Q: The target is an Apea-like HEPN domain-containing protein from Herbaspirillum rubrisubalbicans.

Target sequence: MLWTYFEAQVCGTKAGAPLLLNIAKDVATAEYFDPAALKKAMAHFRNRYLENGQPSYHFDHLNFREEKYAKKVLAILSSDGSDPVQELQAALLIVFRYRNNLFHGIKWAYQLSGQKTNFSRAIDLLKSVIPVAVRVRGRIE

Starting minibinder: MESEAEKEARIYIEMLLAQILMIYVMNGNNLSEKDRKSIRKLSKMAKQIFKEYKARGVDLSDFDKLMESEEITFEQLLKLLQ

Here is the predicted structure of the unmutated complex.
Amino acid sequence: MLWTYFEAQVCGTKAGAPLLLNIAKDVATAEYFDPAALKKAMAHFRNRYLENGQPSYHFDHLNFREEKYAKKVLAILSSDGSDPVQELQAALLIVFRYRNNLFHGIKWAYQLSGQKTNFSRAIDLLKSVIPVAVRVRGRIE
Amino acid sequence: MESEAEKEARIYIEMLLAQILMIYVMNGNNLSEKDRKSIRKLSKMAKQIFKEYKARGVDLSDFDKLMESEEITFEQLLKLLQ
Repeated sequence: MLWTYFEAQVCGTKAGAPLLLNIAKDVATAEYFDPAALKKAMAHFRNRYLENGQPSYHFDHLNFREEKYAKKVLAILSSDGSDPVQELQAALLIVFRYRNNLFHGIKWAYQLSGQKTNFSRAIDLLKSVIPVAVRVRGRIE
Repeated sequence: MESEAEKEARIYIEMLLAQILMIYVMNGNNLSEKDRKSIRKLSKMAKQIFKEYKARGVDLSDFDKLMESEEITFEQLLKLLQ
């Protein structure tokens, strides 16, 4: 409940998950998308968020607002990784949770002190995704 | 050569800047007032981190022009990608 209030006041857009899923679909199907950073990010996320095939403690702390997105991400993390659209959808949903945690004042210091690898993988992923998303949506600068 | 503090500052600053850039990409020319507030909040956080680490003696001079801007723009962020 409190997080929903902060999301509305700070993030500027409600959730954003449908937009992320659509952008992931467009980017992952583009011929010029290099999946190397996605593969690295998903390997890291699988190691961090699954423990013996089950959600880890860290997955619970992603705090997905809607169970459907939590279930979608868990299903994709548990898969063989053969569908690049699903891989990118899960990765961006996780990275989007990092954005929301950055906005949350209590978690700011905790996130910065313990999150370097998470952020490094997210940065590399976004650097690979953003230029493709700009090109696919017709905003080439 | 690059200190742990410098690596740390760059990771945090780049994460915040990438998130701003993603807001622009997701919304295009249809930025809501809520989106603009989010961009301003992320910008303030990046500037605060920049200021704090610079005060600790970390060399972040390549960010000087970006952090001097009252508003961090889409064009500035695109240049940082390449």

All structures and binding effects here are predicted rather than measured.

The binder's Tyr12 rests on target Leu112 and Phe119, while its Glu52 makes no lasting contact. Is predicted binding impaired by Tyr12Phe with Glu52Lys?

A: Yes, severely, so the start remains the running best. The binder shifts, bringing Phe12 against target Ile23, Ala133 and Val134, with Lys52 grazing Gly138. Neither mutation can be blamed separately.

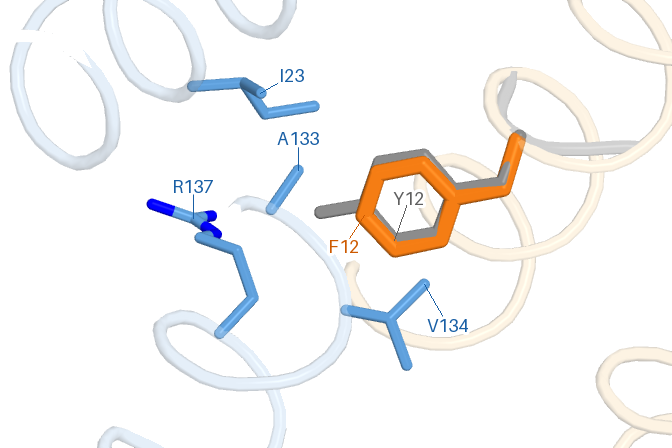
Tyr12Phe in superimposed designs near target Ile23, Ala133 and Val134, with the old side chain gray, the new orange and target residues blue. In every panel, a dashed line is a polar contact in that particular model; the description keeps to bonds found in a majority of the models.

Q: Gln19, in the first helix, lies against target Arg99. If we introduced Gln19Asn, should we expect improvement?

A: No, expect a steep decline, with no reliable pose. The shorter amide may not reach its partners.

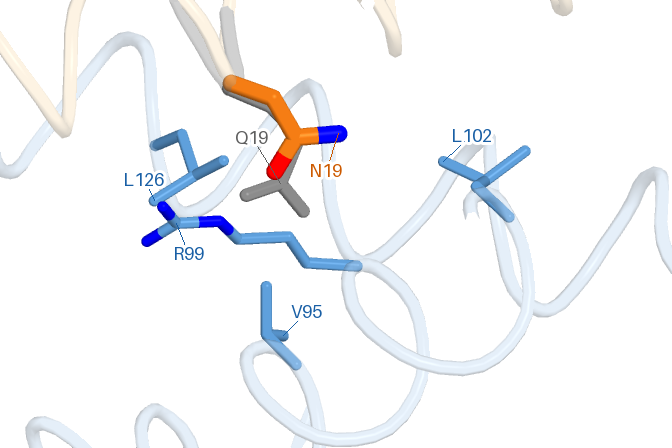
Gln19Asn overlaid on the earlier pose, near target Val95 and Arg99.

Q: Glu14 pairs with target Lys127, Lys34 meets Gly12, Asp35 grazes Thr13, and Glu4 is free. After Glu4Val, Glu14Asp, Lys34Glu and Asp35Tyr, is modelled binding more or less avid?

A: Far less avid, it seems, and the placement is uncertain. Shortening Glu14 could weaken its salt bridge, but any of the four might contribute.

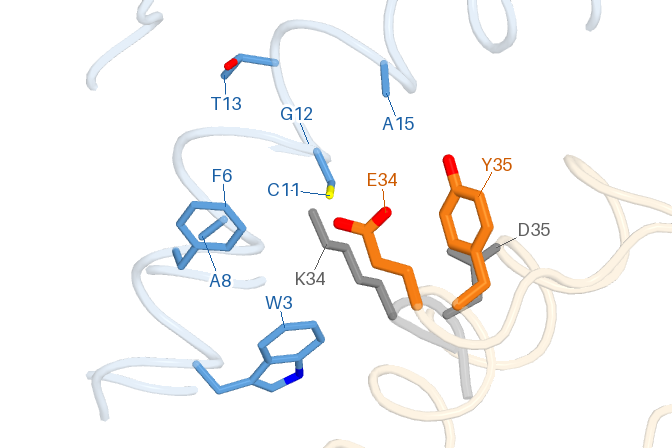
Lys34Glu and Asp35Tyr near target Gly12, Thr13 and Ala15.

Q: Tyr12 still touches target Leu112 and Phe119, and Ile49 has no regular partner. What happens to predicted affinity with Tyr12Ile and Ile49Val?

A: It falls sharply. Without a dependable pose, contacts cannot explain why.

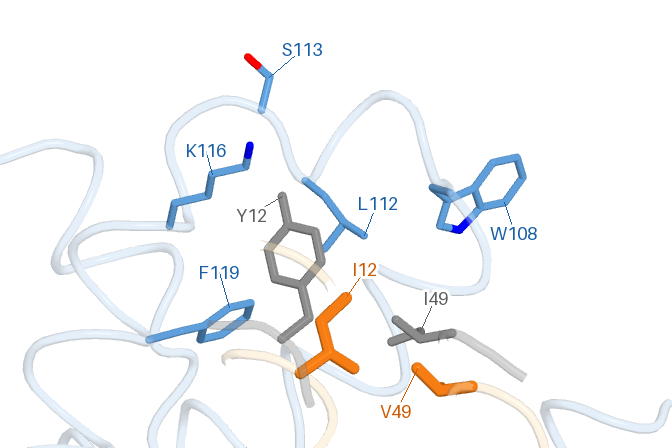
Tyr12Ile and Ile49Val, with target Leu112 and Phe119.

Q: At that same patch, is computed binding impaired by Tyr12Trp alone?

A: Not at all; it's enhanced, making this the running best. Trp12 meets target Ala109, Tyr110 and Phe119, and its broader ring probably buries more nonpolar surface.

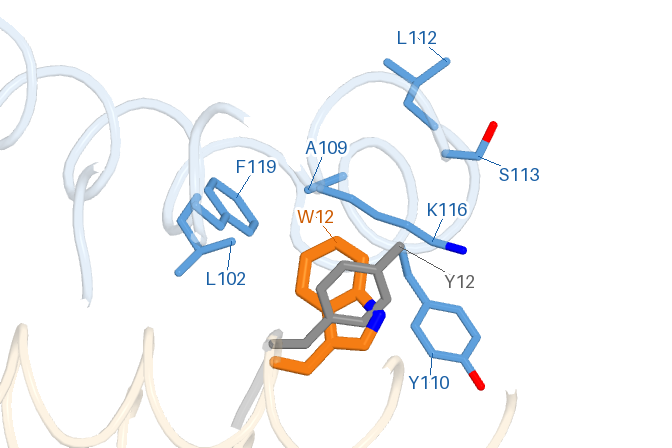
Tyr12Trp among target Ala109, Tyr110 and Phe119.

Q: With Trp12 seated there and binder Ile23 against target Arg99, should we expect improvement from Trp12Ile plus Ile23Tyr?

A: No, expect a large decline. The binder moves, Ile12 trades Phe119 and its neighbours for target Ile106 and Leu112, and Tyr23 only brushes Arg99. The altered shapes may no longer suit the earlier seating.

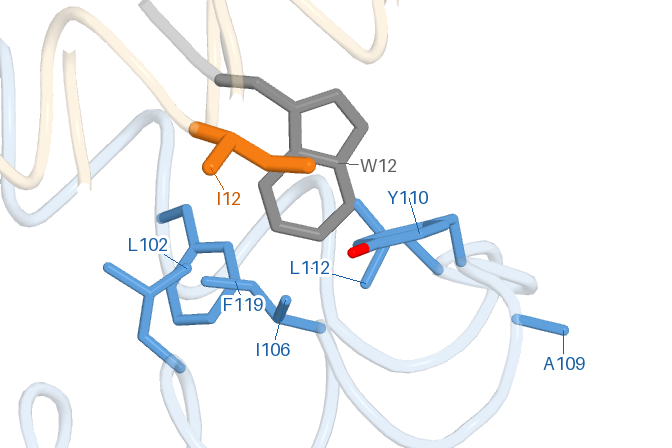
Trp12Ile near target Ile106, Leu112 and Phe119.

Q: Gln19 touches target Arg99 and hydrogen-bonds to Val95's backbone, while Asn27 skims target Leu19. After Gln19Leu and Asn27Met, is predicted binding more or less avid?

A: More avid, it seems, and both join the running best. Binder Leu19 contacts target Phe96 and Arg99, while Met27 covers target Thr13 through Ala15 and Leu19. Together, the added nonpolar contacts plausibly outweigh the lost hydrogen bond.

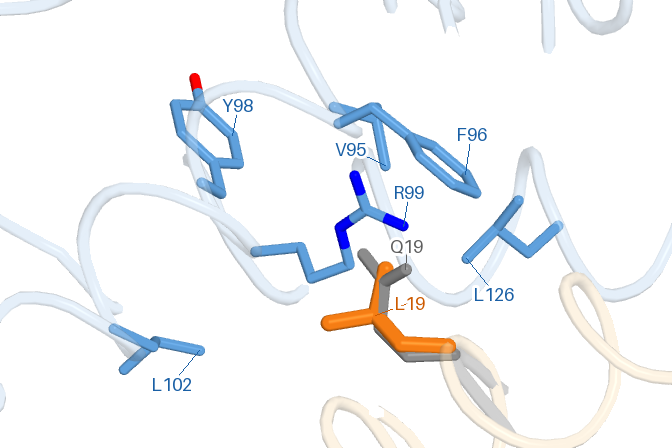
Gln19Leu beside target Val95, Phe96 and Arg99.

Q: Ala18 faces target Leu126, binder Leu19 sits on Phe96 and Arg99, Lys34 is near target Lys14, and Glu33 is free. What happens to modelled affinity with Ala18Arg, Leu19Glu, Glu33Asp and Lys34Gln?

A: It falls. Arg18 approaches the like-charged target Lys127, Glu19 loses Phe96, and the salt bridges from binder Glu8 and Glu14 disappear. Charges probably suit this greasy stretch poorly.

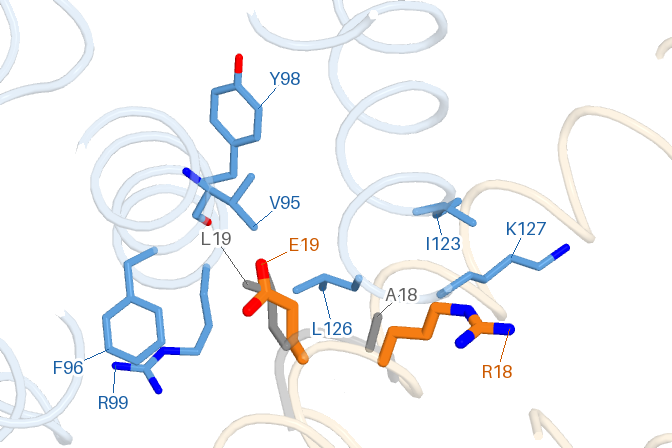
Ala18Arg and Leu19Glu near target Phe96, Arg99, Leu126 and Lys127.

Q: Leu16 just reaches target Leu102, and Lys41, in the second helix, leans on Phe103. Is predicted binding impaired by Leu16Pro with Lys41Arg?

A: Not at all; it's enhanced, and both are kept. Pro16 settles against Leu102, Arg41 hydrogen-bonds to Phe103's backbone, and Trp12 gains target Gln115 and Lys116. Proline usually strains helices, but may help the fit here; its share is unknown.

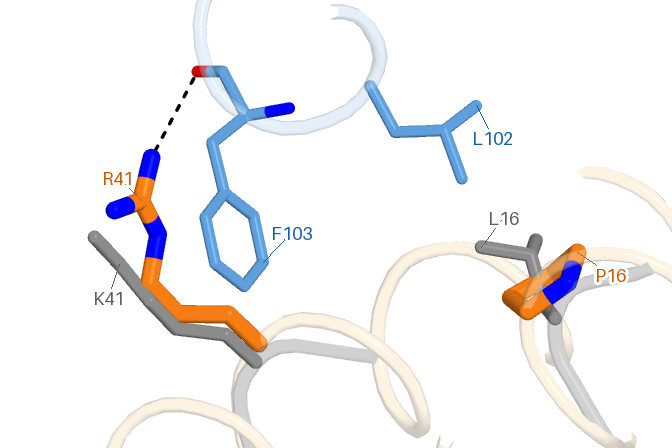
Leu16Pro and Lys41Arg with target Leu102 and Phe103.

Q: Val25 contacts target Ala133, Val134 and Arg139, while Leu42 contacts Arg99 and Phe103. Should we expect improvement from Val25Ile and Leu42Val?

A: No, expect a steep decline and no trustworthy pose. These conservative mutations may disturb a close fit, though no contacts confirm that.

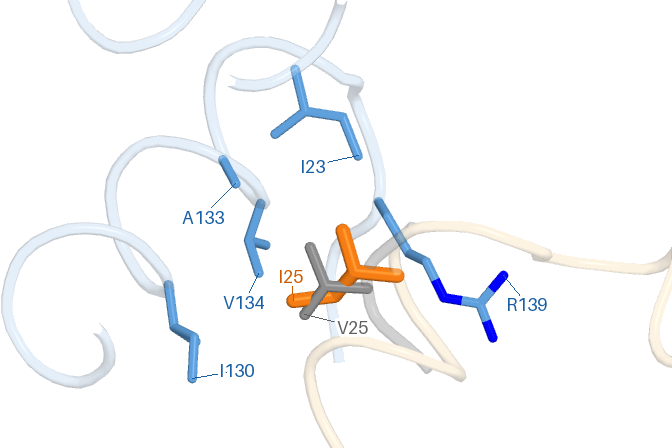
Val25Ile near target Ala133 and Val134.

Q: Glu8 pairs with target Lys116, Met15 touches Phe119, Ala122 and Ile123, binder Ile23 meets Phe96, and Met26 spans target Ala15, Leu19, Leu20, Ile23 and Phe96. After Glu8Ile, Met15Phe, Ile23Met and Met26Pro, is computed binding more or less avid?

A: Much less avid, it seems. Phe15 reaches more target residues, but Ile8 cannot form the salt bridge, and Met23 and Pro26 both lose Phe96. Those losses, or helix strain from proline, may dominate.

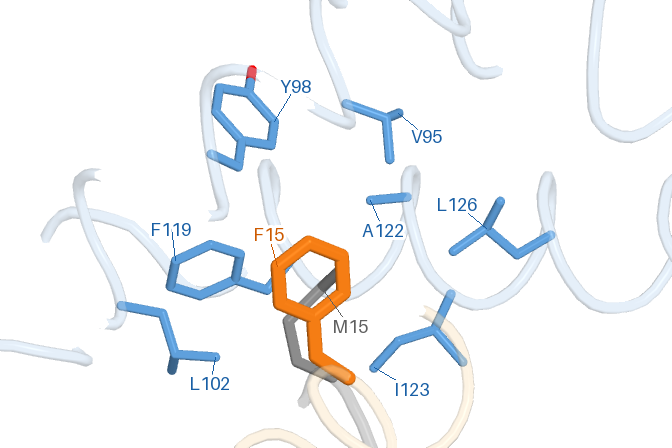
Met15Phe among target Tyr98, Leu102, Phe119 and Ile123.

Q: Leu21 rests on target Ile130, and Phe74, in the fourth helix, on Ile140. What happens to predicted affinity with Leu21Val and Phe74Met?

A: It drops greatly. Val21 keeps Ile130, but Met74 merely grazes target Val134. The smaller side chains probably leave looser packing.

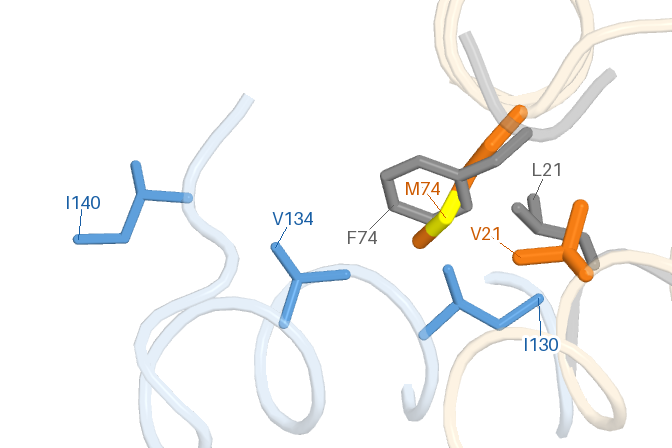
Leu21Val and Phe74Met near target Ile130, Val134 and Ile140.

Q: Trp12 covers target Leu112, Gln115, Lys116 and Phe119. Binder Leu19 and Met27 hold Phe96 and the Thr13 loop respectively, and Glu68 is free. Is modelled binding impaired by Trp12Tyr, Leu19Gln, Met27Asn and Glu68Asp?

A: Yes, heavily. Tyr12 and Gln19 hydrogen-bond to the target's backbone, but Gln19 loses Phe96 and Asn27 leaves the loop. Those bonds apparently cannot replace the nonpolar contact.

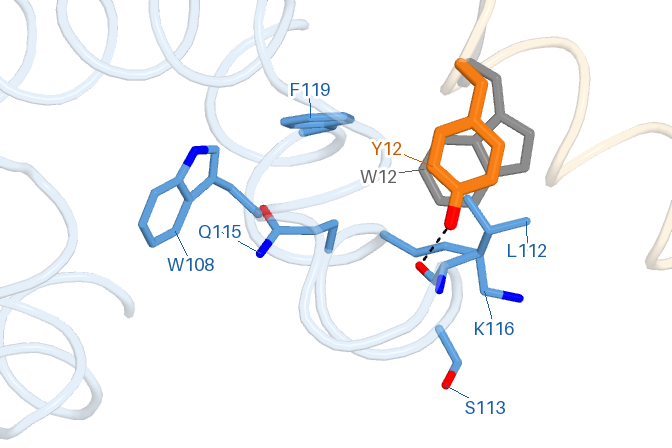
Trp12Tyr beside target Leu112, Gln115, Lys116 and Phe119.

Q: Asn29 sits in a binder loop with no lasting target contact. Should we expect improvement from Asn29Asp?

A: No, expect no meaningful change, and it is not kept. Asp29 also stays clear of the target, so its charge probably matters little.

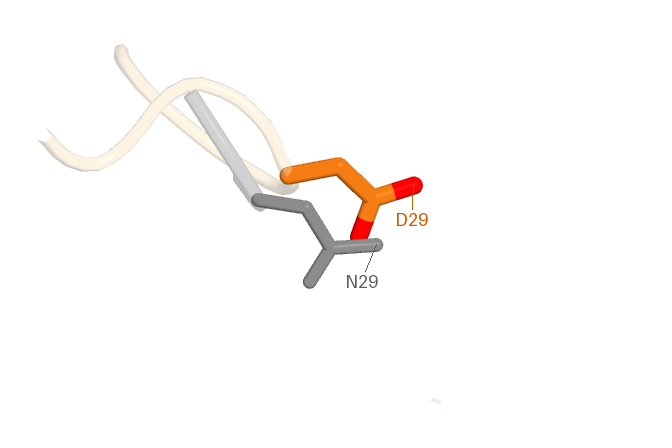
Asn29Asp, with no target residue close enough to draw.

Q: Ser38 touches target Phe103, Met45 meets Leu102, Leu78 meets Ile140, and Glu68 remains free. After Ser38Asp, Met45Val, Glu68Ala and Leu78Tyr, is predicted binding more or less avid?

A: More avid, it seems, and all four enter the running best. Asp38 forms a salt bridge with target Arg99, Val45 adds Ile106, Tyr78 rests on Ile130, and Ala68 touches nothing. Charge pairing and nonpolar fit may both contribute.

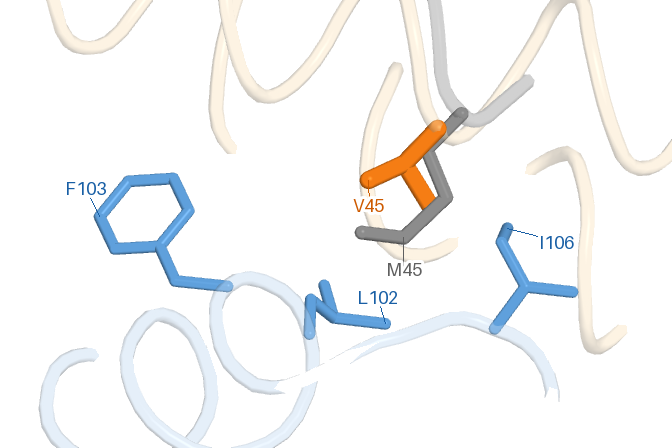
Met45Val near target Leu102, Phe103 and Ile106.

Q: Trp12 still spans its patch from target Leu112 to Phe119, and Asp38 pairs with Arg99. What happens to computed affinity with Trp12Leu and Asp38Glu?

A: It holds steady, so the running best stands. Leu12 retains Leu112 and Phe119, while Glu38 keeps the salt bridge and reaches target Thr13. New loop contacts from binder Lys34 and Asp35 may offset the smaller side chain at 12.

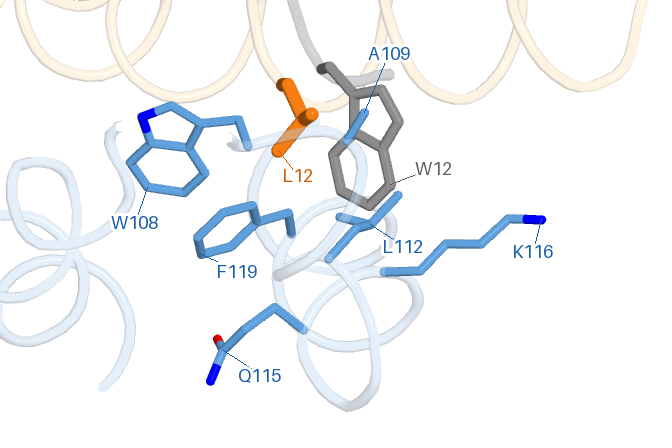
Trp12Leu near target Leu112, Lys116 and Phe119.

Q: Which design comes out best overall?

A: The one carrying Tyr12Trp, Leu16Pro, Gln19Leu, Asn27Met, Ser38Asp, Lys41Arg, Met45Val, Glu68Ala and Leu78Tyr. It is predicted to bind far better than the start, with a confidently modelled interface.

Its sequence is: MESEAEKEARIWIEMPLALILMIYVMMGNNLSEKDRKDIRRLSKVAKQIFKEYKARGVDLSDFDKLMASEEITFEQLYKLLQ

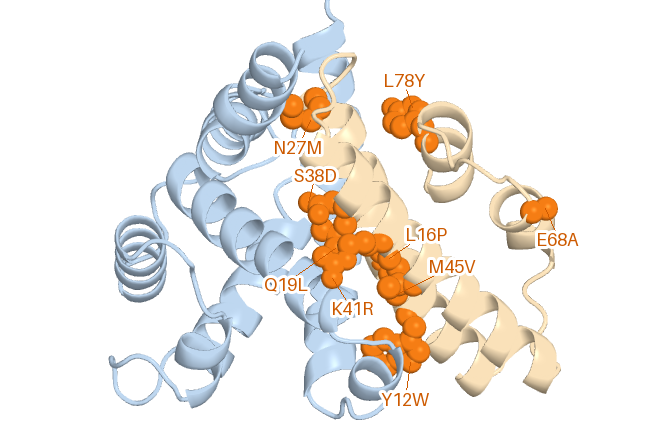
The whole final complex, with the target pale blue, the binder pale orange and side chains that differ from the start as orange spheres.

Q: What does this target want from a binder?

A: The predictions favor a largely nonpolar first helix. Tryptophan at 12 suits the patch around target Phe119, though leucine is tolerated alongside Glu38. Binder Met15, Ala18, Leu19, Leu21, Met22 and Val25 cover target Phe96 and the helix from Phe119 to Val134, while Met26 and Met27 reach the region around target Ala15 and Leu19.

Binder Pro16, Arg41, Leu42 and Val45 fit around target Leu102, Phe103 and Ile106, and the aromatic Phe74 and Tyr78 meet Val134 and Ile130. Acidic side chains at binder positions 8, 14 and 38 pair with target Lys116, Lys127 and Arg99.

The predictions disfavor the polar side chains tried at 19, especially asparagine. They also disfavor variants with isoleucine or phenylalanine at 12, arginine at 18, proline at 26, or smaller side chains at 21, 42 and 74. Those come with other mutations, so their individual costs remain uncertain.